Nanobody substitutions at the helical face of TsaE

The binder covered a mostly helical surface, rich in alanines and edged by charged residues, on the tRNA threonylcarbamoyladenosine biosynthesis protein TsaE from a Parvularculaceae bacterium. All complexes were modeled, and the binding outcomes were predicted from them, not measured.

Target sequence: MTDLEIRLRDETETAALGAALAPRLRRGDVVCLSGPLGVGKTTFARGVVATLAGERAPSPTFAMAEAYATPLGPLWHFDLYRLAAAREAIELGIEDALSDICLIEWPERIAAMLPEGALLVRLDADGAGRIARFAGGGDWRARLKGFRESLKEAR

Starting nanobody: QVQLQESGGGSVQPGGSLTLSCAASGYTENVIIMGWFRQAPGKENEGVAAIYAYFNFKTYADSVKGRFTISRDNAKDTVYLRMNSLKPEDTAIYYCASLVYDKRSHRAKYYWGQGTQVTVSS

Predicted structure:
């Protein structure tokens, strides 16, 4: 079930939505980014990263990952598009990273490893723009209600 | 491509007030966030307050909530930080910052002002 739906006119708004989500994140949050190739998952993720990590450079990466220092602890950005098998993720140490803040593109590649309380963000084409749909377990229903209210007041 | 110019800094006694302003110029169409960071001597930069251009969403550091207010004049691309009930701990160089999306690189990038000094002492 979709708890929040936002229309986005261009890639700048996609990045801006990621940036707006960032201050709502806490240590231990896992954000799963799904949708077709090229729809804006990385653009959204980079908006989050820029807001939380600022100009801090990523640390040396594992394959398919970038890590950033933030005031909330480490932030991981995984792009699992080329992941061959879920067991590769275990060997890469993703389980340890899940206790930090994680942004995971193509989360279906590791569905069995994902925490029940993850935030799910689905991006799809919507004419010339995009549409973002948010849903999640745990306390995300309440957190998304607050997020939705702040967005309605702005626009 | 974006240029930021702060003003309004100065010296005040504890409990006093100041208002900082930050004028943005250049190619401001893709600005996502405008806000304020501060750096006290010997300390790391910390975010103070920010306003999100597309959503008019605002954030504040816990240390300034209830005392500082950020606002924006969209017609002039100017952001204000009204600082009330100032404490010696608020003494710092205050930097205006803007997060701008660059469509060519597909990345967001920060632009910074020169900084303006705020000193709170008796």
């Amino acid at each position: 079930m979709t708890d929040l739906e936002i229309r986005l006119r261009d890639e700048t708004e996609t990045a801006a939505l990621g940036a707006a989500l960032a201050p709502r994140l806490r240590r231990g949050d896992v954000v799963c980014l799904s949708g077709p190739l090229g729809v804006g998952k990385t653009t959204f993720a980079r908006g989050v990263v820029a807001t939380l990590a600022g100009e801090r450079a990523p640390s040396p990466t594992f394959a398919m990952a970038e890590a950033y220092a933030t005031p909330l602890g480490p932030l991981w950005h995984f792009d699992l598009y080329r992941l061959a098998a879920a067991r590769e993720a275990i060997e890469l140490g993703i389980e340890d990273a899940l206790s930090d803040i994680c942004l995971i593109e193509w989360p279906e590649r590791i569905a069995a490893m994902l925490p029940e309380g993850a935030l799910l963000v689905r991006l799809d084409a919507d004419g010339a723009g995009r549409i973002a749909r948010f849903a999640g377990g745990g306390d995300w229903r309440a957190r998304l209600k607050g997020f939705r209210e702040s967005l309605k007041e702005a626009r | 491509q974006v240029q930021l110019q702060e003003s309004g800094g100065g010296s005040v006694q504890p409990g006093g007030s100041l208002t900082l302003s930050c004028a943005a110029s250049g190619y401001t169409e893709n600005v996502i966030i405008m806000g304020w960071f501060r750096q006290a001597p010997g300390k790391e930069n910390e975010g103070v307050a920010a306003i999100y251009a597309y959503f008019n969403f605002k954030t504040y550091a816990d240390s300034v909530k209830g005392r500082f207010t950020i606002s924006r004049d969209n017609a002039k691309d100017t952001v204000y930080l009204r600082m009330n009930s100032l404490k010696p701990e608020d003494t710092a160089i205050y930097y205006c910052a803007s997060l701008v999306y660059d469509k060519r690189s597909h990345r967001a990038k920060y632009y910074w002002g020169q900084g303006t000094q705020v000193t709170v002492s008796s």

Numbering was sequential along each chain, without an antibody scheme. Each candidate was made from, and compared with, the best design so far, called the template.

The first candidate combined Y52F, Y54I, F55L and Y101L. Binder Tyr52, Tyr54 and Phe55 in CDR2 had covered the target helix from Thr12 to Ala20, while Tyr101 in CDR3 hydrogen-bonded to target Glu11. For this binder, the set was predicted to hinder binding severely. No reliable pose emerged. Removing three aromatic rings at once may have left too little surface against the helix.

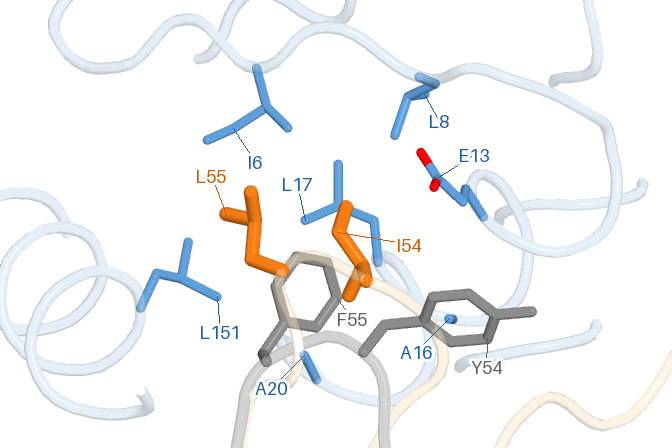
Y54I and F55L near target Glu13, Ala16, Leu17 and Leu151, with old side chains gray, new ones orange and target residues blue. In every panel, a dashed line is a polar contact in that particular model; the discussion ignores those that don't recur across predictions.

Next came N30S, N56G, F57L and K103R. Binder Asn30 in CDR1 had hydrogen-bonded to target Thr12, Asn56 lay against target Ala154, Phe57 against target Pro23 and Ser150, and Lys103 formed a salt bridge with target Asp10. Relative to the template, computed affinity fell. Arg103 kept the bridge and added a hydrogen bond to Thr12, but the three smaller residues only grazed the target, which probably cost more.

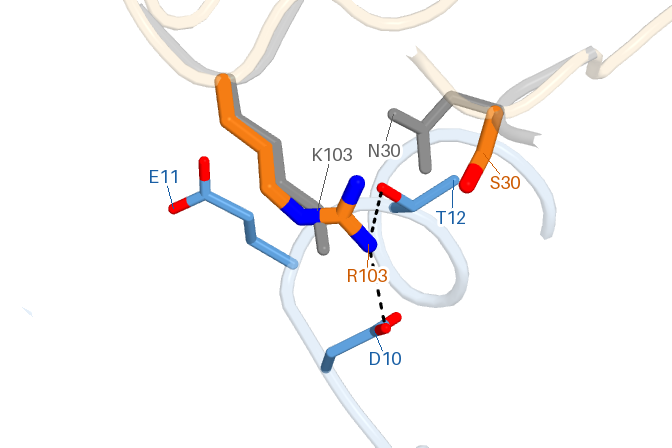
K103R and N30S beside target Asp10, Glu11 and Thr12.

K103E was then tried alone, replacing the CDR3 lysine that paired with target Asp10 and rested on Glu11. With this substitution, binding was likely to be poorer. Glu103 put a negative charge near Asp10, presumably turning attraction into repulsion in this setting.

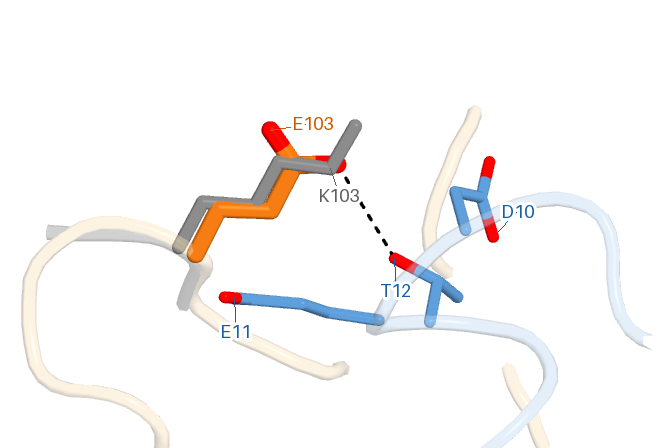
K103E beside target Asp10, Glu11 and Thr12.

The following candidate carried N56L, T59E and K103F. In the binder, Asn56 had touched target Ala154, Thr59 target Pro23, and Lys103 the acidic Asp10 and Glu11. It was expected to stick far worse than the template. The model gave no trustworthy pose, so the cause was unclear, though a phenyl ring could not have kept the salt bridge.

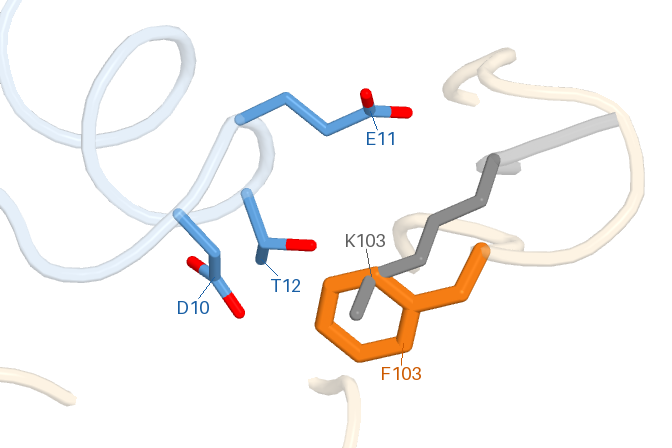
K103F, overlaid on the earlier design's pose, near target Asp10, Glu11 and Thr12.

Y110W changed a CDR3 tyrosine that hydrogen-bonded to the backbone of target Ala50 and lay over Gly54 and Glu55. In the prediction, it helped binding. Trp110 made the same contacts, so they did not explain the gain, but the broader indole may have covered this loop more fully. The candidate became the template.

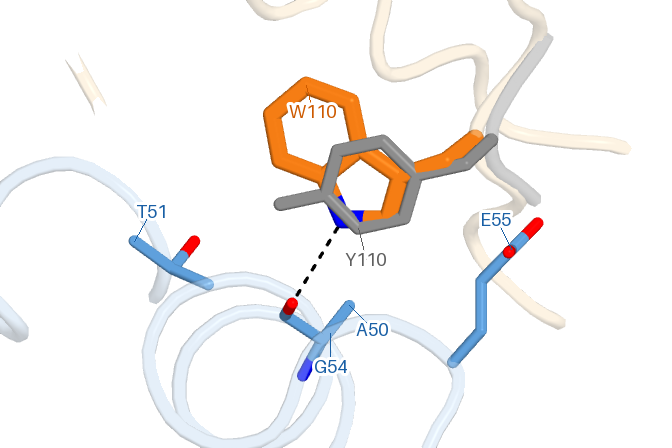
Y110W with target Ala50, Thr51, Gly54 and Glu55.

K103E was tested on this new template, where binder Lys103 still bridged to target Asp10. It lowered predicted affinity. This time Glu103 merely brushed target Thr12, suggesting that the bridge had been lost with nothing to replace it.

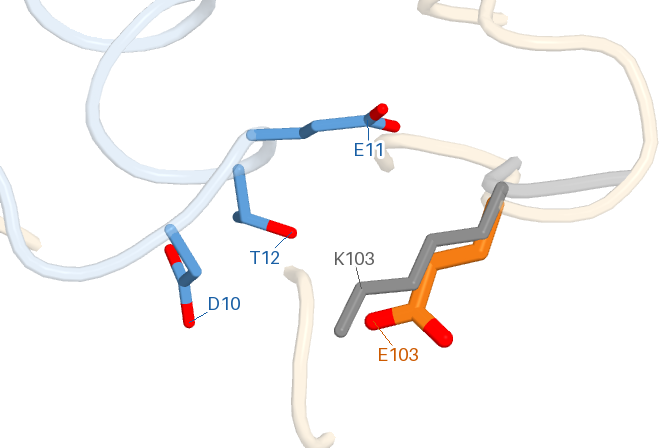
K103E near target Asp10, Glu11 and Thr12.

Another candidate joined N30S, K103E and A108F. Binder Asn30 had bonded to target Thr12 and Lys103 to target Asp10, while Ala108 in CDR3 scarcely reached target Ala50. With all three made, binding was likely to be much better. Phe108 spread across target Ala15, Arg46, Gly47 and Ala50. Glu103 remained near Asp10 but hydrogen-bonded to Thr12, which Ser30 hardly touched.

Elsewhere, binder Ile33 gained contact with target Thr51, and binder Arg107 no longer crowded the like-charged target Arg46, although binder His106 lost its backbone hydrogen bond there. Since K103E alone had twice been unfavorable, filling the space at 108 seemed the likeliest explanation, but no candidate isolated it. All three substitutions were carried forward.

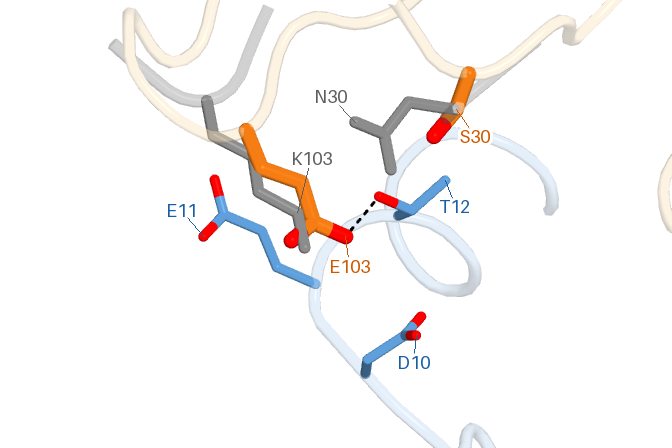
K103E and N30S with target Asp10, Glu11 and Thr12.

S30R, Y52F, Y54F and F108L followed. Binder Ser30 had been at the edge of target Thr12, the two tyrosines lay along the target helix from Thr12 to Pro23, and Phe108 covered the patch around target Gly47. This binder was predicted to stick much worse than the template. Arg30 gained a salt bridge to target Asp10 and the other three kept their partners, while binder Phe57 and Glu103 lost some packing. The contacts hardly explained so large a drop; the missing hydroxyls or the smaller leucine may have mattered.

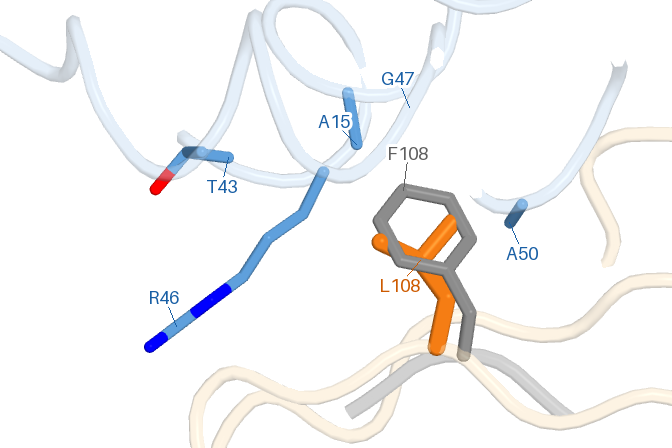
F108L with target Ala15, Thr43, Arg46, Gly47 and Ala50.

Y52H replaced the CDR2 tyrosine resting on target Ala19, Ala20 and Pro23. For this binder, it was computed to be roughly binding-neutral. His52 retained only Pro23, which binder Phe57 stopped touching, so the lost contacts apparently contributed little. The template stayed unchanged.

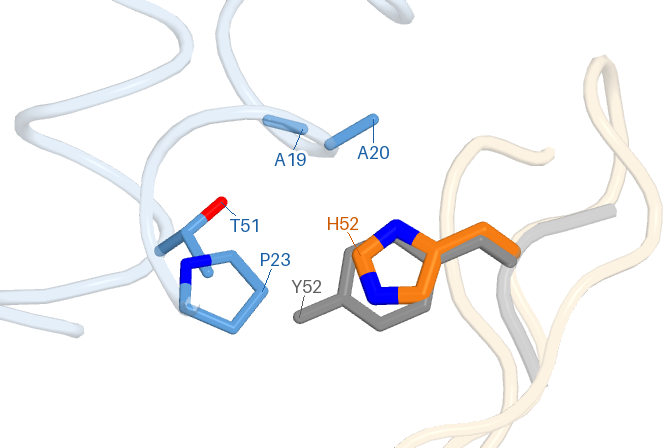
Y52H with target Ala19, Ala20, Pro23 and Thr51.

The next set was I32T, N56G, T59S and Y101L. Binder Ile32, Asn56 and Thr59 had touched target Ala16, Ala154 and Pro23, respectively, and Tyr101 contacted target Glu11, Thr12, Ala15 and Thr43. Against the template, modeled affinity dropped sharply. No dependable pose was found. Every side chain had shrunk, and leucine could not supply the hydrogen bond to Glu11, either of which could have contributed.

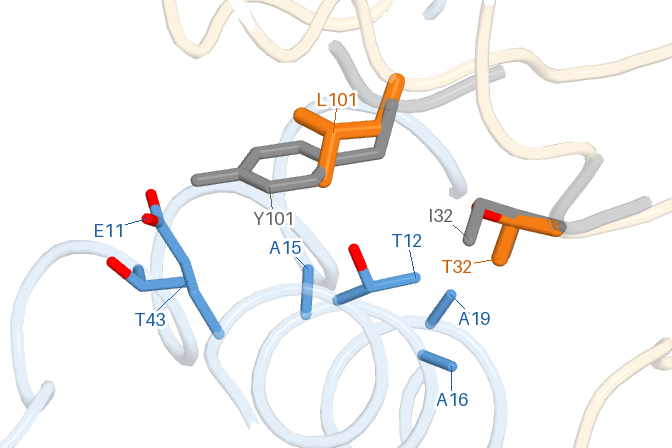
Y101L and I32T near target Glu11, Thr12, Ala15, Ala16 and Thr43.

S30D, I33T and Y52F altered a binder serine just reaching target Thr12, an isoleucine against target Thr51, and the tyrosine over target Ala19, Ala20 and Pro23. With these, binding was likely to be far poorer. Asp30 hydrogen-bonded to Thr12 and Phe52 kept its contacts, but Thr33 no longer held Thr51, and binder Glu103 lost its packing on Thr12. Those losses may have been responsible, although Y52F had now appeared in three poor candidates, never alone.

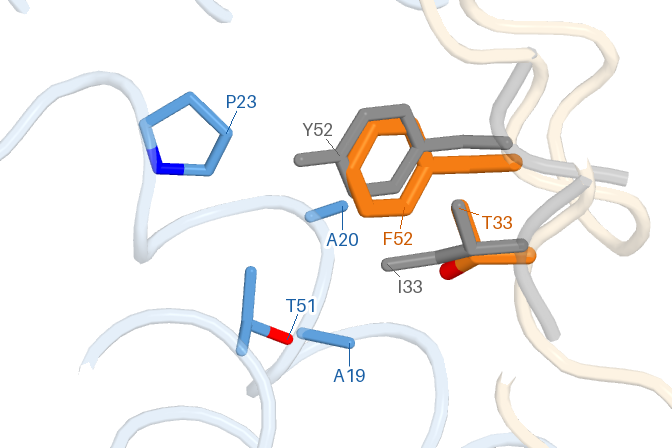
Y52F and I33T with target Ala19, Ala20, Pro23 and Thr51.

F55A removed the CDR2 ring that lay against target Ala16, Leu17, Ala20, Leu151 and Arg155. The resulting binder was expected to stick far worse than the template. Ala55 made only glancing contacts, and binder Tyr54 shifted from target Thr12 toward Ile6 and Leu17. This single substitution suggested that the ring was a hydrophobic anchor that also positioned its neighbors.

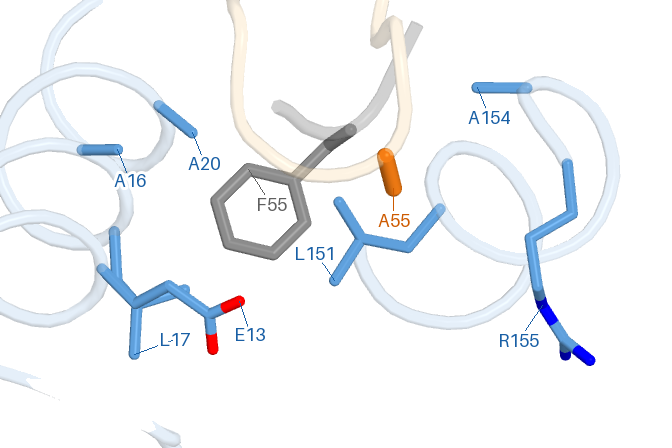
F55A with target Ala16, Leu17, Ala20, Leu151 and Arg155.

Y54E, F57L and Y101K came next. Binder Tyr54 had covered target Thr12, Glu13 and Ala16, Phe57 had met target Ala20, Pro23 and Ser150, and Tyr101 had bonded to target Glu11. Together they were predicted to hinder binding greatly. The pose could not be established. Glu54 would have faced the like-charged Glu13, and Lys101, despite complementing Glu11, lacked a flat ring for packing.

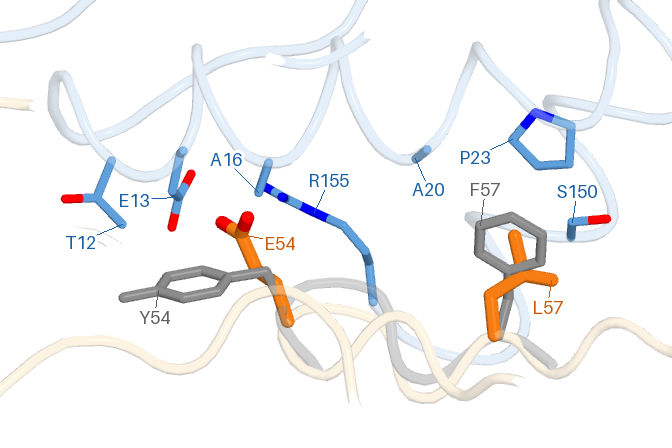
F57L and Y54E, overlaid on the earlier design's pose, near target Glu13, Ala16, Pro23 and Ser150.

Y52H was then combined with A53P, F57L and R104A. Binder Tyr52 and Phe57 had shared target Ala20 and Pro23, whereas Ala53 and Arg104 had no steady partners. With the template as baseline, predicted affinity rose. His52 touched only Pro23, Leu57 only target Ser150, and Pro53 and Ala104 made no lasting contact. The contacts did not account for the gain, though proline may have stiffened CDR2. This became the template.

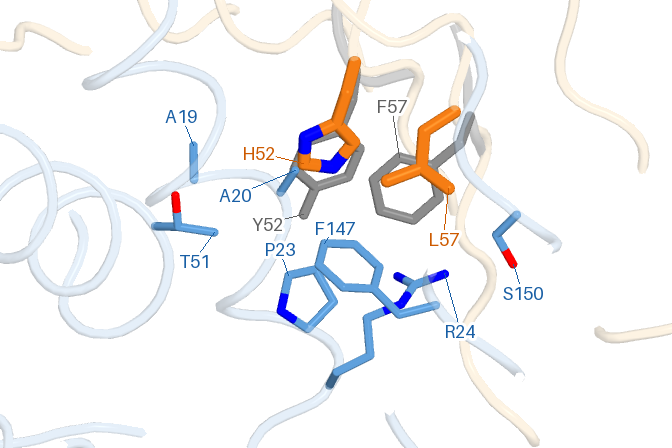
F57L and Y52H with target Ala19, Ala20, Pro23 and Ser150.

I32Y, H52W and T59M enlarged binder Ile32, which lay on target Ala16, and binder His52 and Thr59, both on target Pro23. With these changes, binding was likely to be much poorer. No convincing pose was obtained, perhaps because the bulkier side chains did not fit against the helix.

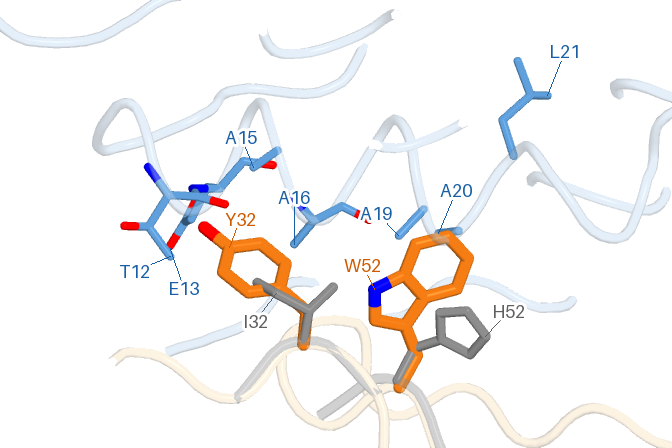
H52W and I32Y, overlaid on the earlier design's pose, near target Ala15, Ala16, Ala19 and Ala20.

The best design overall carried N30S, Y52H, A53P, F57L, K103E, R104A, A108F and Y110W. Its modeled interface was confident, and its predicted binding was far better than that of the starting nanobody.

Final nanobody: QVQLQESGGGSVQPGGSLTLSCAASGYTESVIIMGWFRQAPGKENEGVAAIHPYFNLKTYADSVKGRFTISRDNAKDTVYLRMNSLKPEDTAIYYCASLVYDEASHRFKWYWGQGTQVTVSS

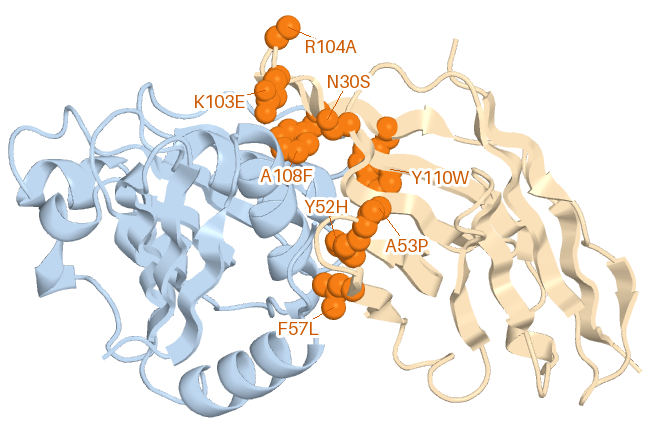
The whole final complex, with the target pale blue, the binder pale orange and side chains that differ from the start as orange spheres.

Overall, the predictions favored large rings on this target's small, nonpolar residues. The clearest evidence was for binder Phe55 against target Ala16, Leu17, Ala20 and Leu151, and binder Trp110 over target Gly54 and Glu55. Binder Phe108 near target Gly47, Tyr54 on the helix and Tyr101 at target Glu11 also appeared important, but were changed only in groups. Hydrogen bonds from binder His106 to target Glu11 and from framework Trp112 to target Glu55 persisted untested.

Binder positions 52 and 57 accepted histidine and leucine. At 103, lysine was preferred as a single choice, and glutamate did well only in designs that also had Ser30 and Phe108. The predictions argued against truncating Phe55 and, less directly, against replacing Tyr54 or Tyr101, trimming Ile33, or enlarging positions 32, 52 and 59 together.